# Side-chain swaps in a minibinder against CCNA_00269

The target is the nucleoid-associated protein CCNA_00269 from Caulobacter vibrioides.

Target sequence: MKDLGGLMKQAQAMQQKLADAQARLAETTVDGTSGGGMVTVTLMGNGELVRVLMDESLVQPGEGEVIADLIIAAHADAKKKLDAKQAQMMQDAAGPMAGLMGGLPGMKF

Starting binder: GPPPPLPLPPDMLFMWKFVDVLGAHIYMLLQGIDDDEELRRYARENYGVTDPEELDEIVRNAKIVTRRLLEEAEHHHH

Modelled complex:
Amino acid sequence: MKDLGGLMKQAQAMQQKLADAQARLAETTVDGTSGGGMVTVTLMGNGELVRVLMDESLVQPGEGEVIADLIIAAHADAKKKLDAKQAQMMQDAAGPMAGLMGGLPGMKF
Amino acid sequence: GPPPPLPLPPDMLFMWKFVDVLGAHIYMLLQGIDDDEELRRYARENYGVTDPEELDEIVRNAKIVTRRLLEEAEHHHH
């Protein structure tokens, strides 16, 4: 029974680590930038856009399409960072189990 | 097992569900129960998984991971 009892505790520990990761994610913000830092987009851990910050030099008549393109690019950068943070949190939560889940259909490892 | 504290991103929610089903399988083995239909029922009732192919996949993966975990424990037994 030692093998199954230990495995049970390991599964429970992973579930607890996922709950802890969710709590940390709920308080996380991620910034993405574009135009060499001229635009910064801030996402919450759930992906919600909460802030767009623009260099004053961009705020000029006729610059609307450039501004929109830079916001889209900054959002893409923020999204990539958020996805990486979520992936790292999943890896940390899985610990030694991550390797055991590899290659299985429907699994992300 | 308990529901997640909400809300989880889709990938983390999937992992939460899988680990709970894995734990249920291990618990059933401890009770002398090795019955795929019991595990399907657990996944269906606790997580609303109704697609038969999805149910079969979750059950199969839980059994494979359990076997791999047991094999890992055997190698570190010494």

Every structure and binding effect described here is predicted by computation, not measured.

## L22M and L69R

The starting binder is the template, meaning the best design so far. Its Leu22, in helix 1, grazes target Met97, while Leu69, in helix 3, touches target Leu7, Met97 and Leu100. How do L22M and L69R fare?

Result: The mutant ranks higher and becomes the template. Met22 rests more firmly against target Met97. Arg69 gives up that contact but keeps Leu7 and Leu100, probably through its long hydrocarbon stem. Either swap could be responsible.

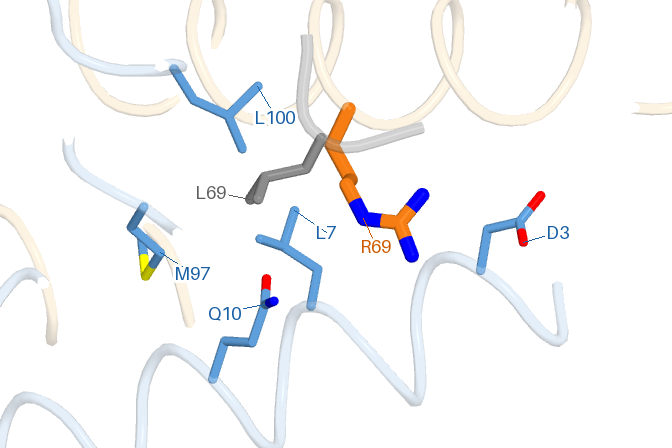
L69R near target Leu7, Gln10, Met97 and Leu100, with the old side chain gray, the new one orange and target residues blue. The close-ups each come from a single predicted structure, whose polar contacts are dashed; the description keeps to bonds found in a majority of the models.

## W16N and D20T

In binder helix 1, Trp16 covers target Gln15, Leu18 and Ala19, and Asp20 hydrogen-bonds to Gln15. What follows from W16N and D20T?

Result: The ranking is essentially unchanged, and the template stays. Asn16 only brushes target Leu18 and Gln22, while Thr20 preserves the hydrogen bond. The large ring appears dispensable here.

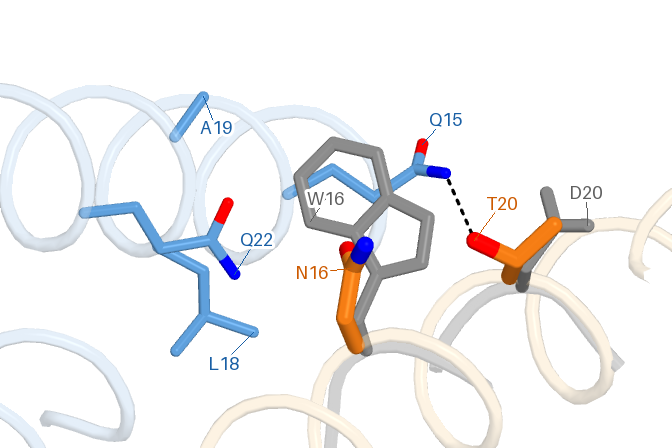
W16N and D20T beside target Gln15, Leu18, Ala19 and Gln22.

## D11W and V19H

Binder Asp11, in helix 1, touches target Met90 and forms a salt bridge with Lys108. Val19 meets target Ala11, Met14 and Gln15. What do D11W and V19H do?

Result: The calculation strongly disfavors the pair, so it is dropped. Trp11 reaches target Met89 and Met90 but forfeits the salt bridge, and His19 keeps only Met14. The lost charge pair and a polar ring in a largely nonpolar site may both hurt.

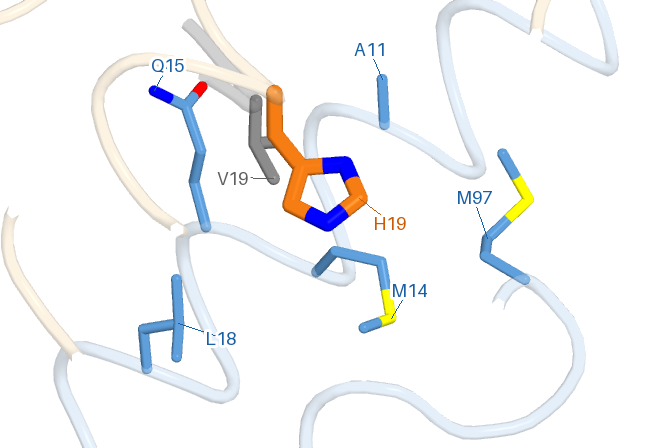
V19H among target Ala11, Met14, Gln15 and Leu18.

## M15A, F18Q and I64E

In helix 1, binder Met15 contacts target Met14, Leu18, Met101, Met107 and Phe109, and Phe18 contacts Met101 and Met107. Ile64, in helix 3, touches target Leu104. How do M15A, F18Q and I64E rank?

Result: Higher, making this mutant the template. Ala15 touches target Met90, while Gln18 and Glu64 keep their predecessors' partners. Binder Met12, Val19 and Met22 gain target Leu18, Met101 and Leu7 respectively, so reduced bulk may let helix 1 settle closer.

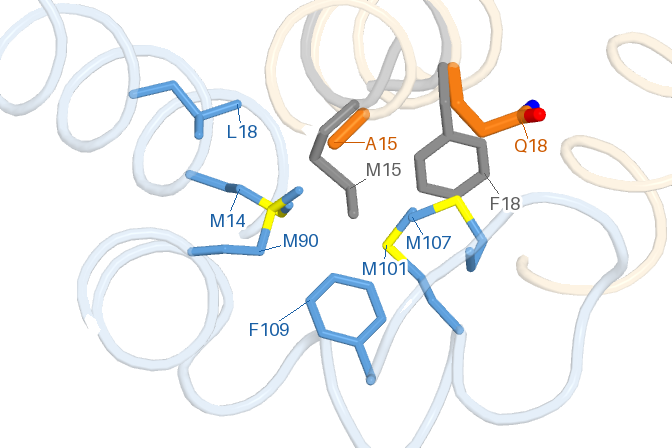
M15A and F18Q with target Met14, Leu18, Met90, Met101, Met107 and Phe109.

## D20L and H77N

Binder Asp20 now only skims target Gln15, and His77, ending helix 3, skims target Asp3. Do D20L and H77N help?

Result: The mutant ranks lower and is set aside. Leu20 leans on target Gln15, Asn77 has no lasting partner, and binder Met12 loses target Leu18 and Met89. Leucine may suit this polar neighbor poorly, though the cause is uncertain.

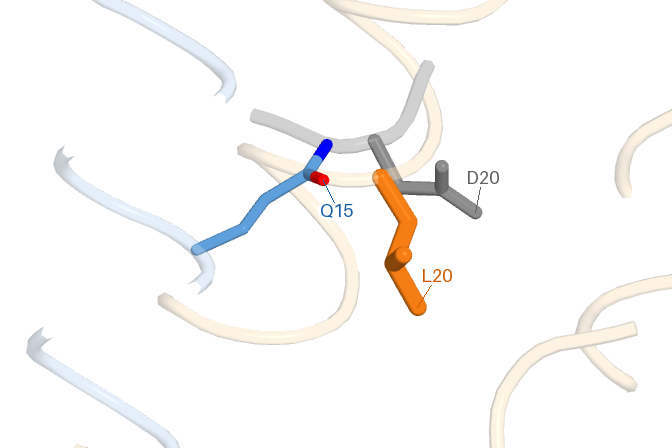
D20L next to target Gln15.

## L8G, P9W, I26M and R68K

In the binder's opening loop, Leu8 touches target Gln22, and Pro9 touches Leu25 and Gln86. Ile26, in helix 1, meets target Leu4, Leu7 and Met8. Arg68, in helix 3, contacts target Leu100 and Leu104 and hydrogen-bonds to the Leu100 and Gly102 backbone. What comes of L8G, P9W, I26M and R68K?

Result: The mutant ranks far lower and is discarded. No reliable complex emerges. Glycine and the loss of proline could loosen the loop, but any of the swaps might contribute.

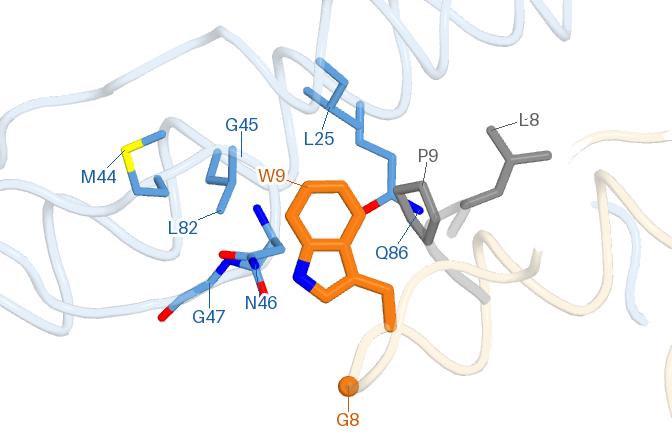
P9W and L8G near target Leu25, Leu82 and Gln86.

## L13P and V19M

Binder Leu13, in helix 1, has no regular target partner, while Val19 touches target Ala11, Met14, Gln15 and Met101. What is the effect of L13P and V19M?

Result: The calculation heavily disfavors them, and the template stands. The binder shifts, with Met19 reaching toward target Met90, Ala93 and Ala94 while binder Pro9 leaves target Leu25 and Gln86. Proline may distort the helix, or the longer methionine may displace it.

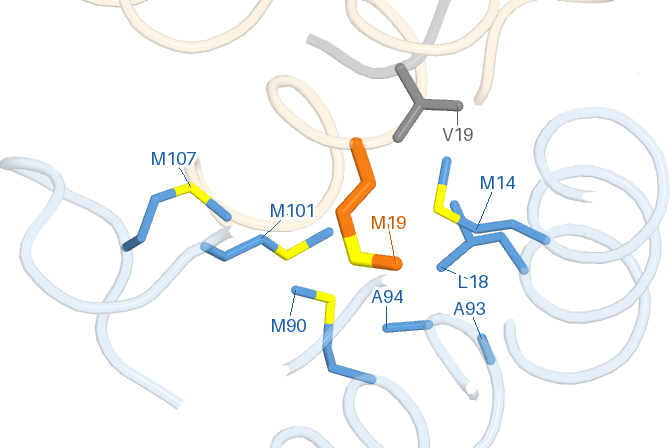
V19M among target Met14, Leu18, Met90, Ala93, Ala94 and Met101.

## P7N, Y27W, E57M and V65M

Binder Pro7, in the loop, grazes target Gln22, and Tyr27, in helix 1, grazes target Met8. In helix 3, Glu57 touches target Pro105, and Val65 touches Leu7, Leu100 and Met101. Where do P7N, Y27W, E57M and V65M land?

Result: The calculation favors this mutant, which becomes the template. Asn7 makes a backbone hydrogen bond to target Gln22, and Trp27 has no stable contact. Met57 lies against target Pro105, and Met65 against Met101 and Leu104. Flexible nonpolar chains plausibly suit this greasy stretch, though no swap is tested alone.

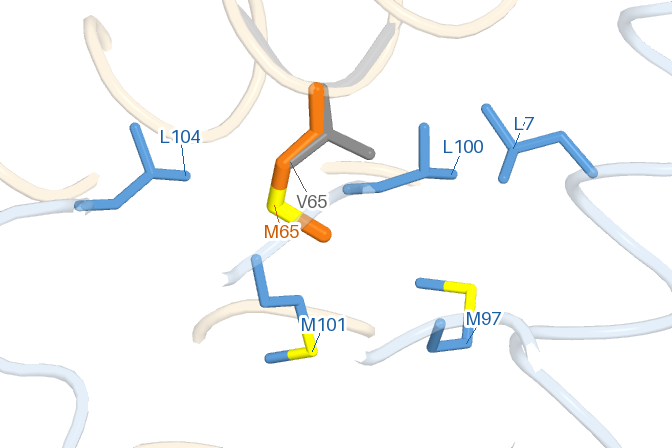
V65M with target Leu7, Leu100, Met101 and Leu104.

## P2K, L8M, P9F and N61A

In the binder loop, Pro2 brushes target Gln15, Leu8 meets Leu18 and Gln22, and Pro9 meets Leu25 and Gln86. Asn61, in helix 3, touches target Leu104 and hydrogen-bonds to the Pro105 backbone. How do P2K, L8M, P9F and N61A compare?

Result: They rank much lower and are not kept. The binder cannot be placed with confidence. Alanine cannot supply Asn61's side-chain hydrogen bond, and removing prolines may slacken the loop.

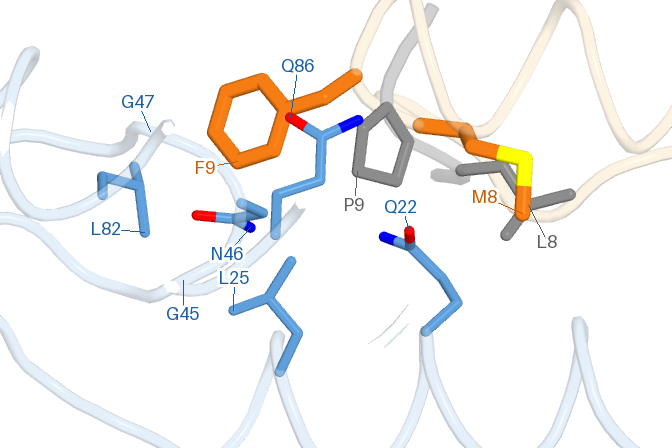
P9F and L8M near target Gln22, Leu25 and Gln86.

## F14G and W27L

In helix 1, binder Phe14 lies against target Gly106 and Met107, while Trp27 has no consistent partner. What happens with F14G and W27L?

Result: This mutant ranks higher and takes over as the template. Gly14 hardly reaches target Met107, but Leu27 engages target Met8. Leucine may fit there better than a wide ring; the contacts do not show how glycine would help.

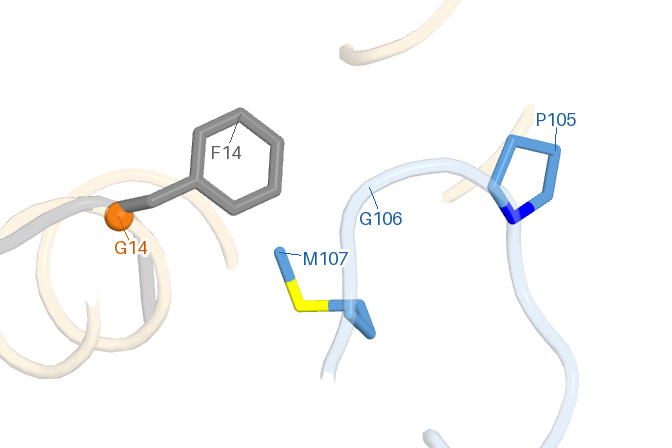
F14G beside target Pro105, Gly106 and Met107.

## M57E and R69L

Binder Met57 touches target Pro105. Arg69 touches target Leu7 and Leu100 and now hydrogen-bonds to Gln10. What if M57E and R69L restore the starting residues?

Result: The mutant ranks far lower, so neither swap stays. The nonpolar partners of both positions remain, but the Gln10 bond disappears, and binder Met22 and Ile26 lose target Leu7. Arginine's polar tip may matter, as may keeping position 57 nonpolar.

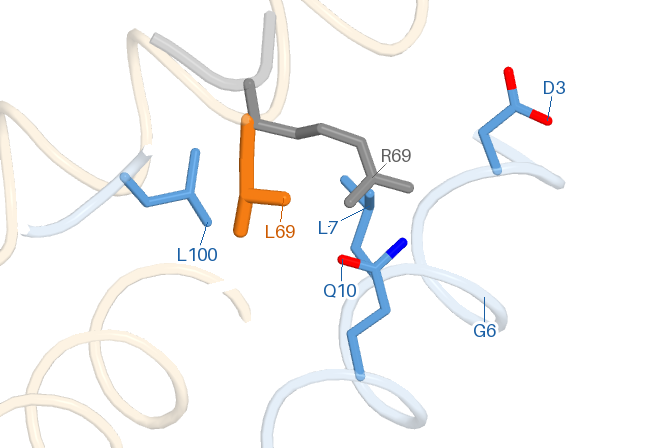
R69L with target Leu7, Gln10 and Leu100.

## A15E and A73M

Binder Ala15 lightly touches target Met14, Leu18, Met90, Met101, Met107 and Phe109. Ala73, in helix 3, touches target Asp3. How are A15E and A73M judged?

Result: They are strongly disfavored by the calculation and left behind. No dependable binding arrangement is predicted. Glu15 would bury a charge in a hydrophobic pocket, the likelier problem, although Met73 could also crowd the target.

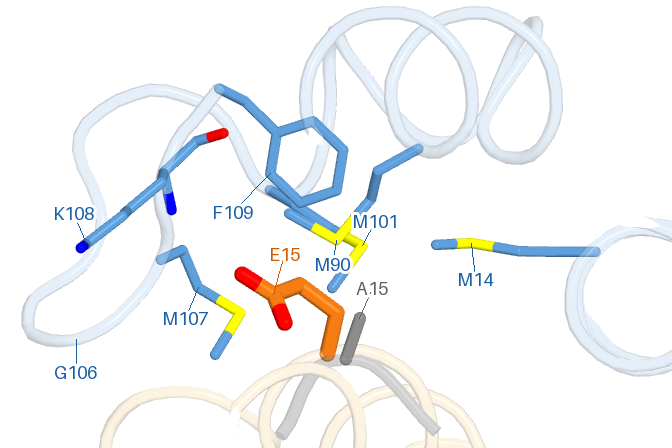
A15E, laid onto the template's pose, among target Met14, Met90, Met101, Met107 and Phe109.

## N7S, D11E, L29Y and R69Q

Binder Asn7 skims target Gln22, and Leu29, in helix 1, skims target Leu4. Asp11 contacts target Met90 and Lys108, and Arg69 contacts Leu7, Gln10 and Leu100. What do N7S, D11E, L29Y and R69Q bring?

Result: A lower rank, leaving the template in place. Ser7 changes little and Tyr29 gains firmer contact with target Leu4, but Glu11 loses the salt bridge. Gln69 trades target Gln10 and Leu100 for Asp3. Side-chain length may therefore matter at both charged positions.

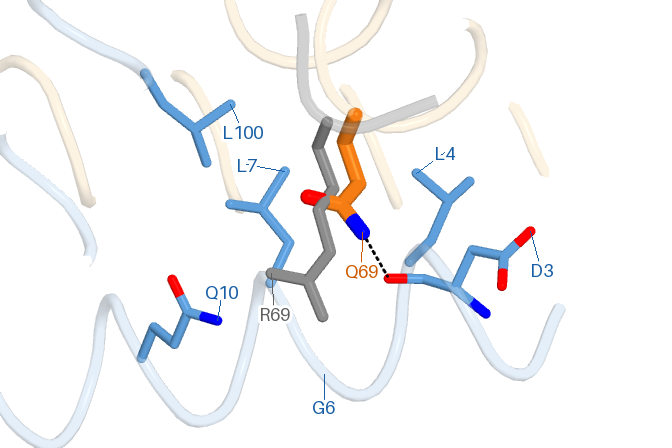
R69Q near target Asp3, Leu7, Gln10 and Leu100.

## L8D, D11S, M12K and R69Y

Binder Leu8 touches target Gln22, Asp11 pairs with Lys108, and Arg69 bonds to Gln10. Met12, in helix 1, nestles among target Leu18, Ala21, Leu25, Gln86, Met89 and Met90. How do L8D, D11S, M12K and R69Y perform?

Result: The mutant ranks much lower and is abandoned. Asp8, Ser11 and Lys12 all lose their hold, although Tyr69 hydrogen-bonds to the backbone of target Asp3 and Leu7. Lysine's charge probably suits the mostly nonpolar pocket poorly.

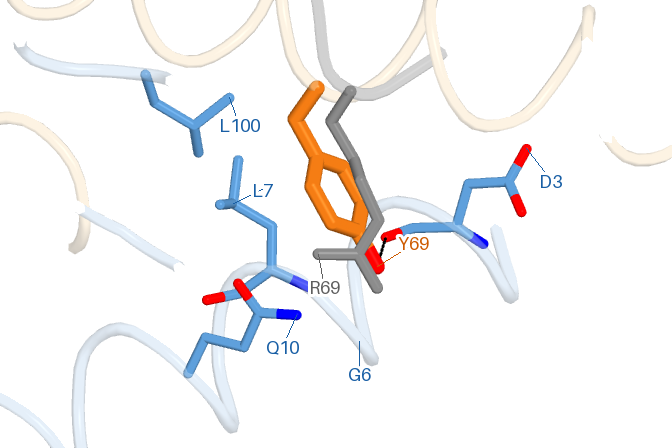
R69Y with target Asp3, Gly6, Leu7, Gln10 and Leu100.

## P2L, M12V and N61Y

Binder Pro2 grazes target Gln15, Met12 fills the pocket by target Leu18 and Met90, and Asn61 bonds to the target's Pro105 backbone. What about P2L, M12V and N61Y?

Result: The calculation sharply disfavors them, and the template remains. The modelled complex is too uncertain to read. Valine may be too short for the pocket, and tyrosine too large to replace asparagine.

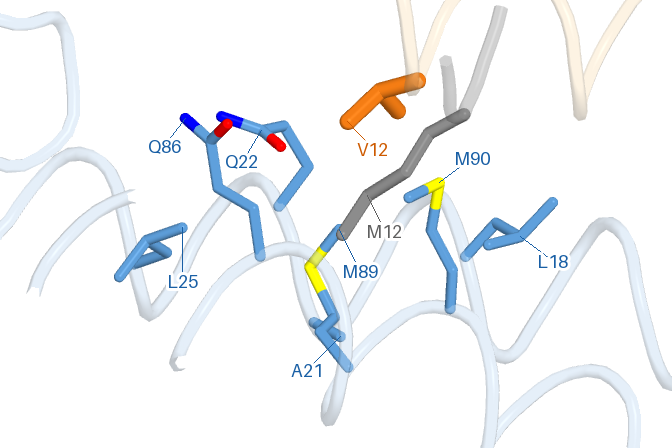
M12V among target Leu18, Ala21, Leu25, Met89 and Met90.

## L8T, D11Q, M12F and V19F

Binder Leu8 meets target Gln22, Asp11 pairs with Lys108, Met12 sits by Leu18 and Met90, and Val19 touches Gln15 and Met101. Where do L8T, D11Q, M12F and V19F rank?

Result: Far lower, so none is retained. No trustworthy placement is found. Rigid rings may overfill both helix sites, and glutamine cannot form a salt bridge.

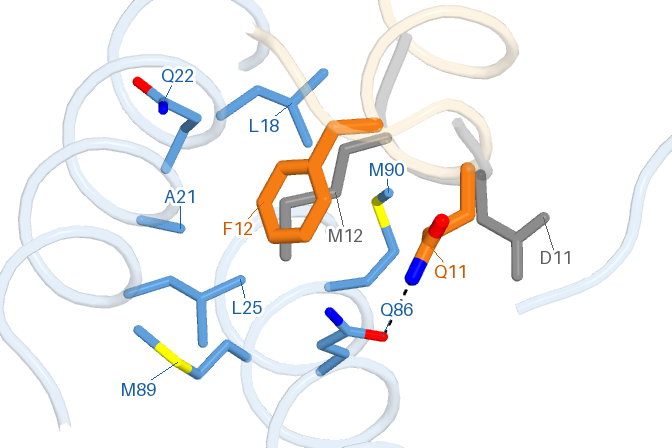
M12F and D11Q near target Leu18, Leu25, Met89 and Met90.

## N61T, M65L and R69L

Along helix 3, binder Asn61 bonds to target Pro105, Met65 touches Met101 and Leu104, and Arg69 bonds to Gln10. What is predicted for N61T, M65L and R69L?

Result: The mutant is strongly disfavored and goes no further. Leu65 keeps the same partners and Leu69 adds target Met97, but both hydrogen bonds vanish. Nonpolar contact apparently cannot replace them.

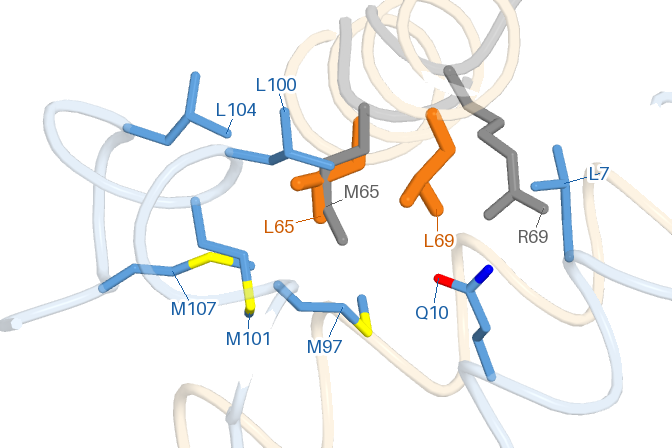
R69L and M65L with target Leu7, Gln10, Met97, Leu100, Met101 and Leu104.

## L8A and D20E

Binder Leu8 rests against target Gln22, and Asp20 brushes target Gln15. How do L8A and D20E turn out?

Result: They rank far lower, and the template is unchanged. The prediction yields no convincing complex. Every mutant replacing Leu8 does badly, suggesting it steadies the loop, but Glu20 cannot be excluded.

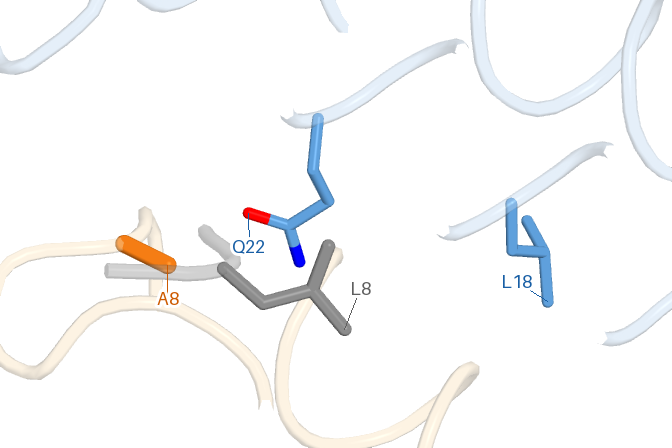
L8A beside target Leu18 and Gln22.

## What the predictions favor

The best design is the template produced by F14G and W27L, and it ranks far higher than the start.

Final binder: GPPPPLNLPPDMLGAWKQVDVMGAHILMLLQGIDDDEELRRYARENYGVTDPEELDMIVRNAKEMTRRRLEEAEHHHH

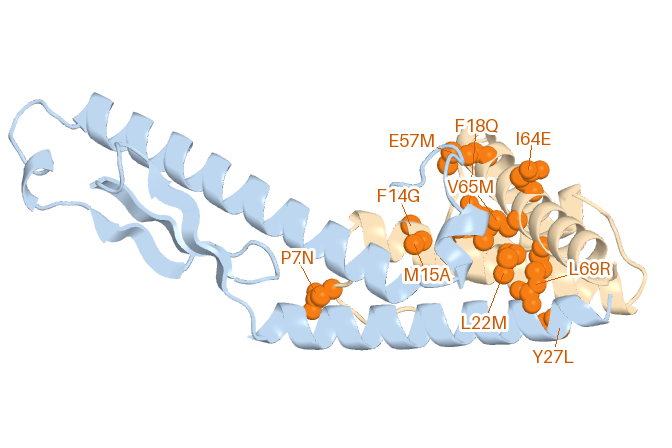
The final complex, with the target pale blue, the binder pale orange and side chains that differ from the start as orange spheres.

Because swaps always come in groups, preferences at single positions are inferences. The predictions favor nonpolar side chains of fitting size against this methionine- and leucine-rich target. Binder Leu8 and Pro9 hold the loop near target Gln22 and Leu25, Met12 fills the pocket by Leu18 and Met90, and small Ala15 and Val19 leave room for helix 1. Binder Met22, Ile26 and Leu27 together cover target Leu4, Leu7, Met8 and Met97, while Met57 and Met65 meet Pro105, Met101 and Leu104.

The favored designs also keep precise polar links: binder Asp11 to target Lys108, Asn61 to the Pro105 backbone, Arg68 to the Leu100 and Gly102 backbone, and Arg69 to Gln10. Large rings appear unnecessary at binder positions 14, 16, 18 and 27. The calculation argues against charges at 12 or 15, extra bulk at 19, proline within helix 1, replacing Leu8 or Pro9, and trading those polar links for more hydrophobic contact.